User: The target is a BTB domain-containing protein from Triticinae.

Target sequence: MQPAVFRALLHFIYTDSLPGGEDEDTEMAQLLLVAADRYAMERLKLVCQSILCKDLNVDTVATTLALADQHNCDELKDGCLEFIEISDTNAMDDVVATQGFKDLKVTCPSLIVDALEKRRKFRKA

Starting minibinder: QEEARAERKFRLTERIFRMMAEELSPEEFLEALKEAREVLREILPPESSEEAERIERVLDELEERIERRQ

Structure prediction before any mutation:
Amino acid sequence: MQPAVFRALLHFIYTDSLPGGEDEDTEMAQLLLVAADRYAMERLKLVCQSILCKDLNVDTVATTLALADQHNCDELKDGCLEFIEISDTNAMDDVVATQGFKDLKVTCPSLIVDALEKRRKFRKA
Amino acid sequence: QEEARAERKFRLTERIFRMMAEELSPEEFLEALKEAREVLREILPPESSEEAERIERVLDELEERIERRQ
């Protein structure tokens, strides 16, 4: 576990807040989500999900989707799927080009199928 | 209610450190202890010495245990 992640965990336990508040970067929020799930810190887990959902973008959505599925974050998972569903062609091309998406195709192709099917239905409307 | 919150914070913190002691190598765990002591000094005021002392005793115990295993 990275020292910065560990410092943020302790900070949260004693202050009920993160050092960066709602402005924690995406990488930190992802690492904190994993740690919060590992140590059963349910309130921190919800805070991390909120930050990640707010900060979704083409560079982060595939990795965040994978984490949400792995760590049973149903609302975050739905947010990631919705992001992909409503993305225009250019944004979707950027998503597909990310390493997170390439990794997801190997590790959990059913998530890819779900996302693409929702997108197909949305774009036909 | 404040006593109950303080106890929950202590129990959660203790559980995390005991899990880390089992999961990390001795070198990794001793480094984590160093970080923890620094953070606790930053966020717990000097006047809250009782809370700090409870955690410090757990950290001292775990550090001593790890050093004996080496």

Reply: All the structures and outcomes discussed here are model predictions, untested by experiment.

User: What does R15K/I55Y do to the binder?

Reply: Predicted binding is weaker. Arg15 hydrogen-bonds to the backbone of target Tyr39, while the shorter lysine finds no steady partner. Tyr55, on the binder's third helix, gains packing and a hydrogen bond with target Tyr14, but binder Thr13 loses its own bond to that ring, so the gain may be just an exchange.

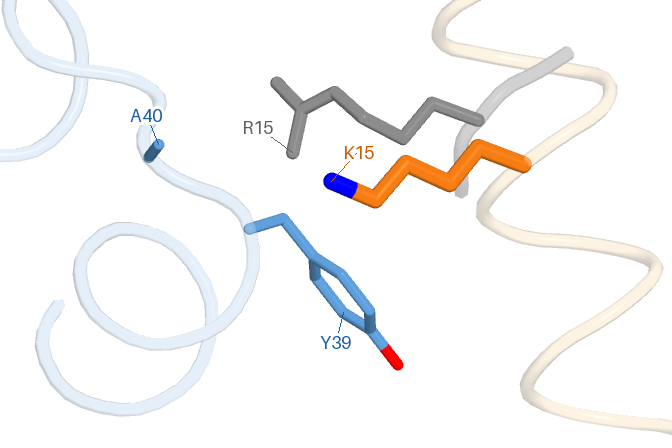
R15K near target Tyr39 and Ala40, with the old side chain gray, the new one orange and target residues blue. Each close-up shows one of several predicted models, with close polar atoms joined by dashes; the text counts only contacts that most of the models share.

User: What about F17E/V39G?

Reply: This mutant is far less likely to bind, by the model, which cannot place it confidently. Phe17 on the binder's first helix and Val39 on its second both normally touch target Leu10, with Phe17 also covering Phe6. A charge and a missing side chain probably suit this greasy patch poorly.

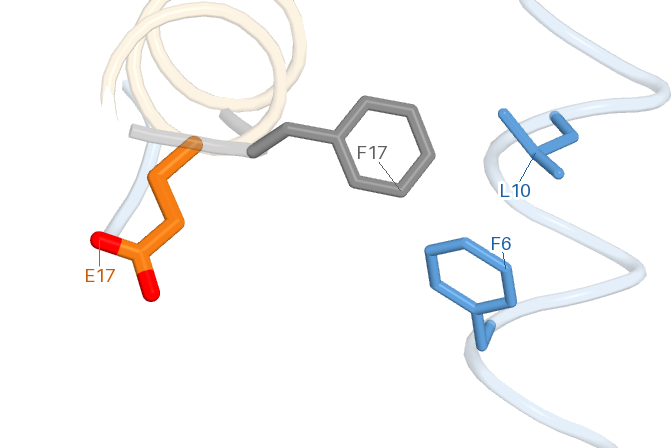
F17E beside target Phe6 and Leu10.

User: And F17Q/E38A/E42S?

Reply: It ranks far lower, with no reliable binding arrangement. Glutamine is uncharged, but still a polar substitute for Phe17. Binder Glu42 also gives up its salt bridge to target Arg7, while Glu38 has no steady contact to lose.

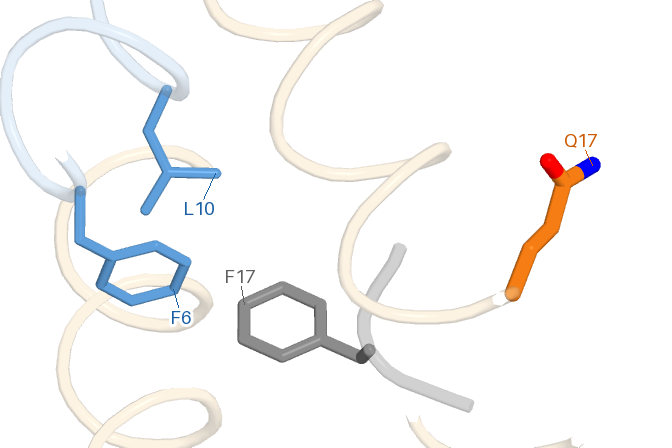
F17Q near target Phe6 and Leu10, with the mutant laid onto the earlier design's pose.

User: How does E42I/L44D fare?

Reply: The pair is predicted to be harmful. Isoleucine cannot keep Glu42's salt bridge with target Arg7. In the loop after the binder's second helix, Leu44 rests against target Tyr14, and the small, charged aspartate loses that contact.

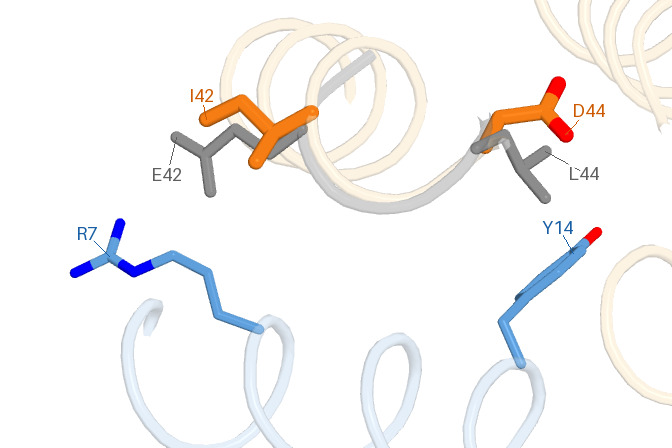
L44D and E42I with target Arg7 and Tyr14.

User: What happens with L40E/L44Q?

Reply: The mutant ranks lower. Both leucines lie against target Tyr14; Glu40 still does, but Gln44 only grazes it, and binder Thr13 loses its hydrogen bond there. Polar side chains probably make a poorer cover for the ring.

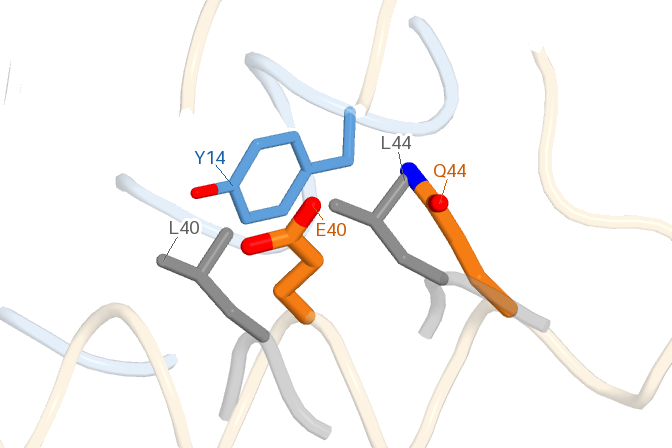
L40E and L44Q around target Tyr14.

User: What about L12V/E35R?

Reply: Binding is predicted to weaken. Leu12 spans target Ile13 and Met41, whereas valine reaches only Ile13. Arg35 keeps Glu35's contact with target Pro3 but loses Phe6 and the salt bridge to Arg7, which it may now repel.

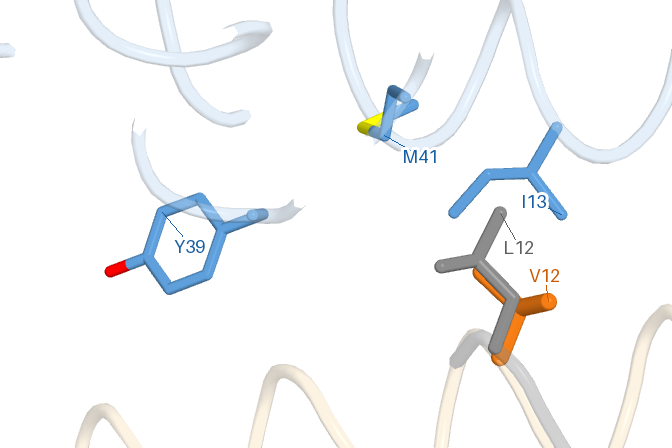
L12V near target Ile13, Tyr39 and Met41.

User: And I16S/E23Y/V39D?

Reply: By the model, binding becomes much less likely, and no dependable complex emerges. The mutations replace Ile16, which leans on target Tyr39, remove Glu23's salt bridge to target Arg38, and put a charge where binder Val39 meets target Leu10. Any of these could contribute.

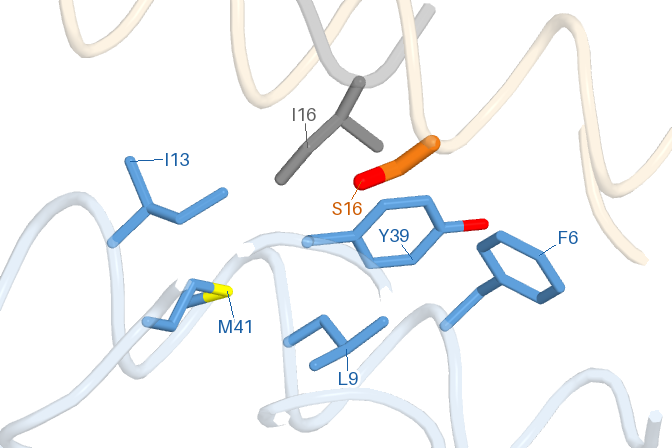
I16S among target Phe6, Leu9, Ile13, Tyr39 and Met41.

User: What does L40I/E42S/L44H do?

Reply: It ranks below the parent sequence. His44 preserves the contact with target Tyr14, but Ile40 does not, suggesting that shape matters as well as greasiness. Ser42 also lacks the salt bridge to target Arg7.

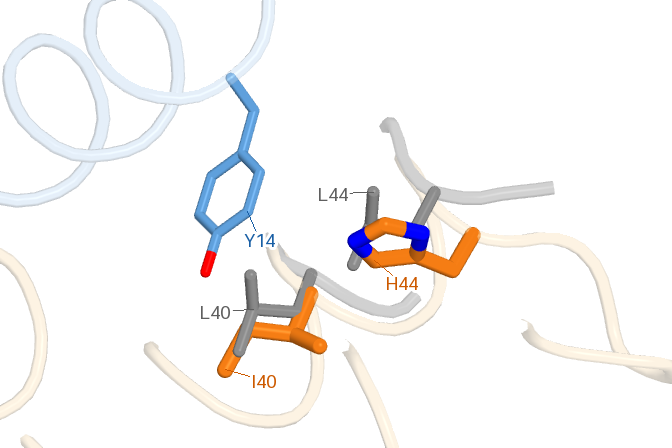
L44H and L40I near target Tyr14.

User: How about F10T/L40Y/I55G?

Reply: Predicted binding is weaker. Tyr40 keeps Leu40's packing on target Tyr14 and adds a hydrogen bond. Thr10 brushes that ring as Phe10 does, and Gly55 loses Ile55's faint touch. These contacts don't explain the drop.

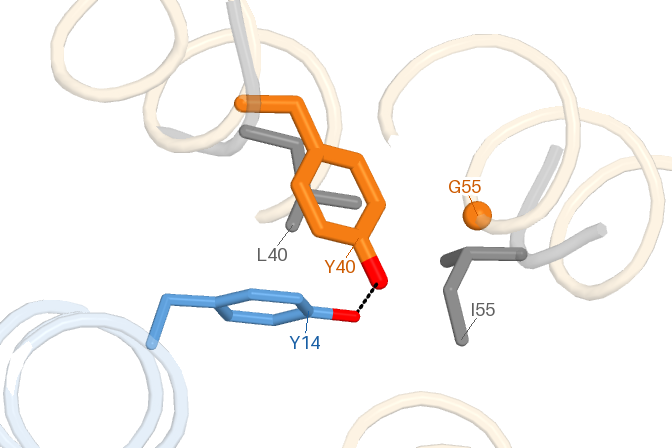
L40Y and I55G around target Tyr14.

User: And L12M/M20Q/A36K?

Reply: The combination is predicted to be harmless, with no clear gain. Met12 reaches target Ile13 and Met41 just as leucine does, and Lys36 keeps alanine's contact with target Phe6. Gln20 only skims target Met1 and Phe6, so Met20's closer packing seems dispensable here.

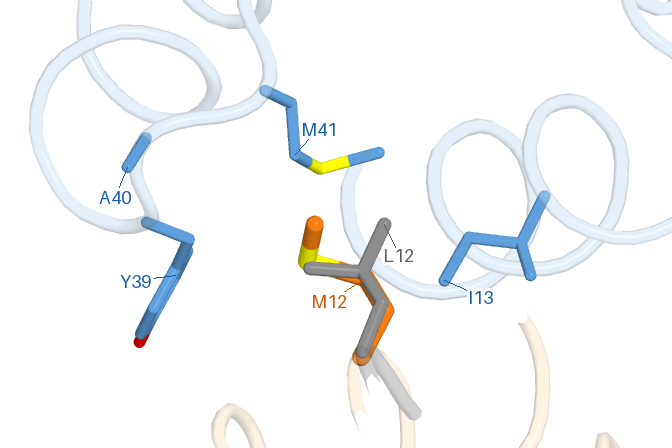
L12M near target Ile13, Tyr39, Ala40 and Met41.

User: What about K9R/L12K/I55L?

Reply: The ranking is about the same. Arg9 lies against target Ile13 and Tyr14 as lysine does, and Leu55 sits more closely on Tyr14 than isoleucine. Lys12 keeps target Ile13, probably through its carbon chain, but loses Met41.

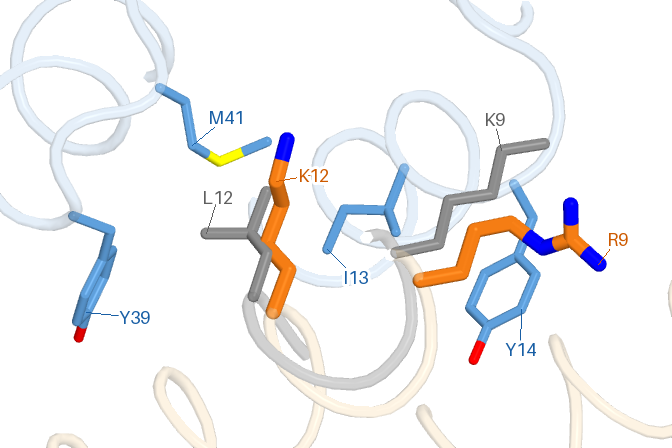
K9R and L12K with target Ile13, Tyr14, Tyr39 and Met41.

User: What does A32I do?

Reply: This mutation is predicted to be helpful. Ala32, on the binder's second helix, hardly reaches target Phe6, while isoleucine packs against the ring, plausibly filling a hydrophobic gap. Binder Met20 also gains contact with target Tyr39. This mutant becomes the parent sequence.

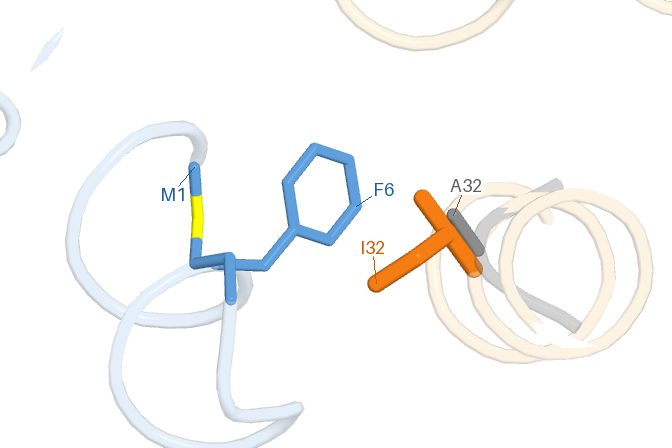
A32I beside target Met1 and Phe6.

User: And E23D/V39P/L40K?

Reply: It is less likely to bind, by the model. Asp23 touches target Phe6 instead of making Glu23's salt bridge to Arg38 and hydrogen bond to Tyr39. Pro39 and Lys40 lose the packing across target Arg7, Leu10 and Tyr14, and proline may also distort the second helix.

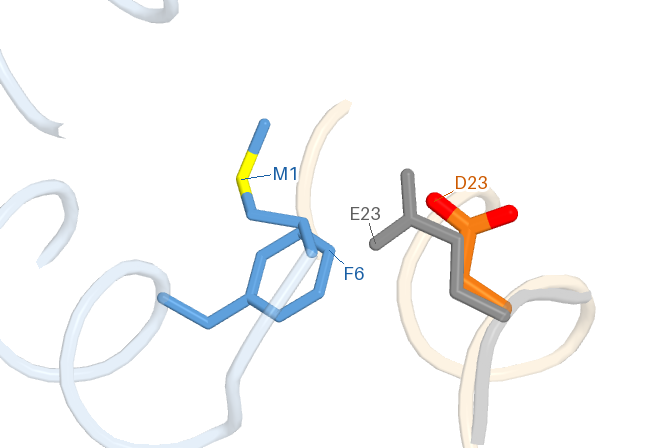
E23D near target Met1 and Phe6, with the old binder laid onto the new pose.

User: How does K9R/T13A/I16V fare?

Reply: Predicted binding is much stronger, making this the new parent sequence. Ala13 packs against target Tyr14 in place of threonine's hydrogen bond, and Val16 touches target Met41 as well as Tyr39. Arg9 keeps target Tyr14 but loses Ile13, and binder Arg15 gains a bond to the backbone of target Ala40. Smaller side chains may let the first helix seat better, though no mutation is tested alone.

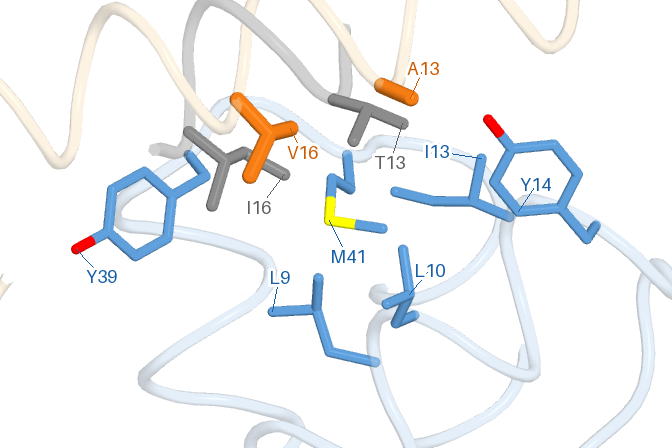
I16V and T13A with target Leu10, Ile13, Tyr14, Tyr39 and Met41.

User: What about V39K?

Reply: It ranks far lower. Valine nestles against target Arg7 and Leu10, but lysine holds neither. The binder shifts, pulling its Phe17 off target Phe6 and its Met20 off target Met1. A positive charge beside an arginine and a leucine is probably a poor match for both.

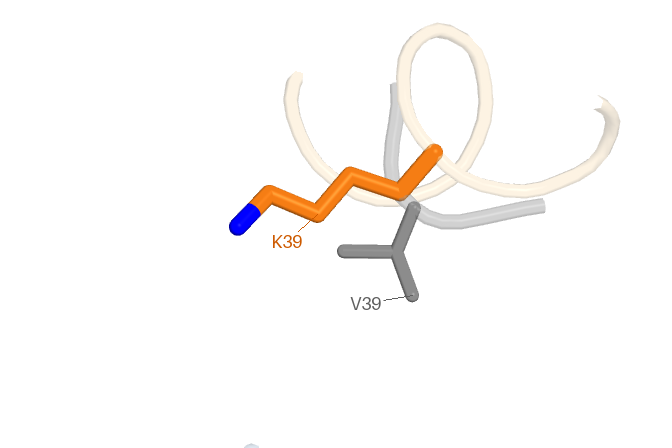
V39K, with the old binder laid onto the new pose and no target residue close enough to draw.

User: And A13S/A36S/L40R?

Reply: These mutations are predicted to be very harmful. Ser13 loses alanine's close fit on target Tyr14, Ser36 leaves target Phe6 for Leu10, and Arg40 lets go of Leu10. Both Ser36 and Arg40 hydrogen-bond to Tyr14, but that apparently cannot repay the lost nonpolar packing.

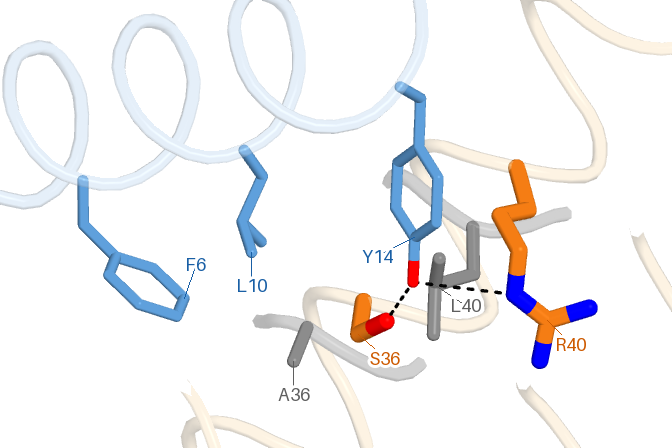
A36S and L40R with target Phe6, Leu10 and Tyr14.

User: What does F17L/E35A do?

Reply: The mutant is more likely to bind, by the model, and becomes the parent sequence. Leu17 keeps target Phe6 but not Leu10, and Ala35 touches target Arg7 without glutamate's salt bridge. Binder Glu42 loses its bridge too, while Arg9, Leu12 and Ile43 gain target Ile13, Met41 and Thr15, respectively. The smaller residues may allow a better overall fit.

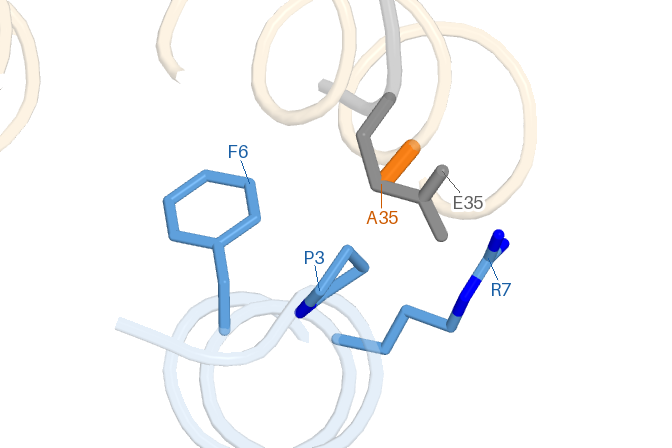
E35A near target Pro3, Phe6 and Arg7.

User: How about R9Q/L17M/A36S?

Reply: Predicted binding is much weaker. Gln9 keeps arginine's packing and adds a hydrogen bond to the backbone of target Tyr14, and Met17 reaches target Leu10 as well as Phe6. However, Ser36 loses alanine's close contact with Phe6, and binder Glu51 leaves Tyr14. A36S appears in two sharp drops, making it a suspect, though it is never isolated.

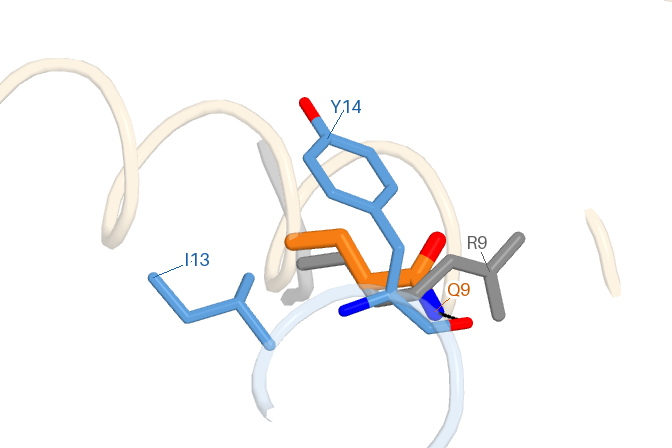
R9Q beside target Ile13 and Tyr14.

User: Which design is best overall?

Reply: The one carrying K9R/T13A/I16V/F17L/A32I/E35A. It ranks far above the start and has a confidently predicted interface.

Final sequence: QEEARAERRFRLAERVLRMMAEELSPEEFLEILKAAREVLREILPPESSEEAERIERVLDELEERIERRQ

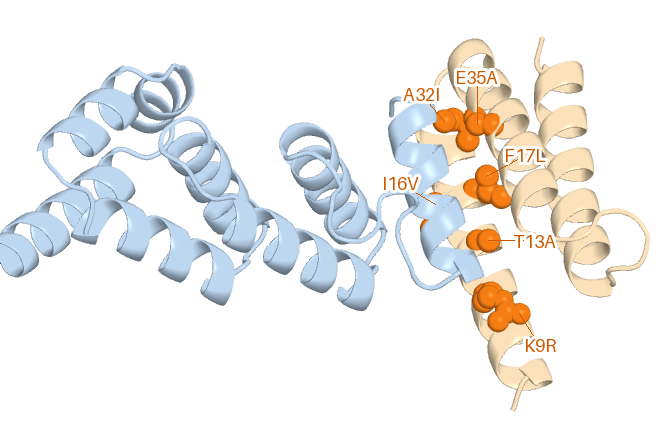
The final complex, with the target pale blue, the binder pale orange and side chains that differ from the start as orange spheres.

User: What does this target want from a binder?

Reply: The predictions favor nonpolar side chains of the right size, mostly from two helices. Around target Phe6, these are binder Leu17, Ile32 and Ala36. Binder Val39 covers target Arg7 and Leu10, while Ala13, Leu40, Ile43 and Leu44 surround target Tyr14. Binder Val16, Met19 and Met20 meet target Tyr39.

Polar contacts supplement this packing: binder Arg15 bonds to the backbone of target Tyr39, and binder Glu23 and Glu38 pair with target Arg38 and Arg7. Binder position 12 appears to tolerate methionine or lysine.

The clearest thing to avoid is lysine at binder position 39. From combined mutations, the predictions also disfavor other replacements there, glutamate or glutamine at 17, serine at 36, and replacing Leu40 or Leu44. Every mutant that adds a hydrogen bond to target Tyr14 ranks lower, so a close nonpolar fit looks like the better way to engage it.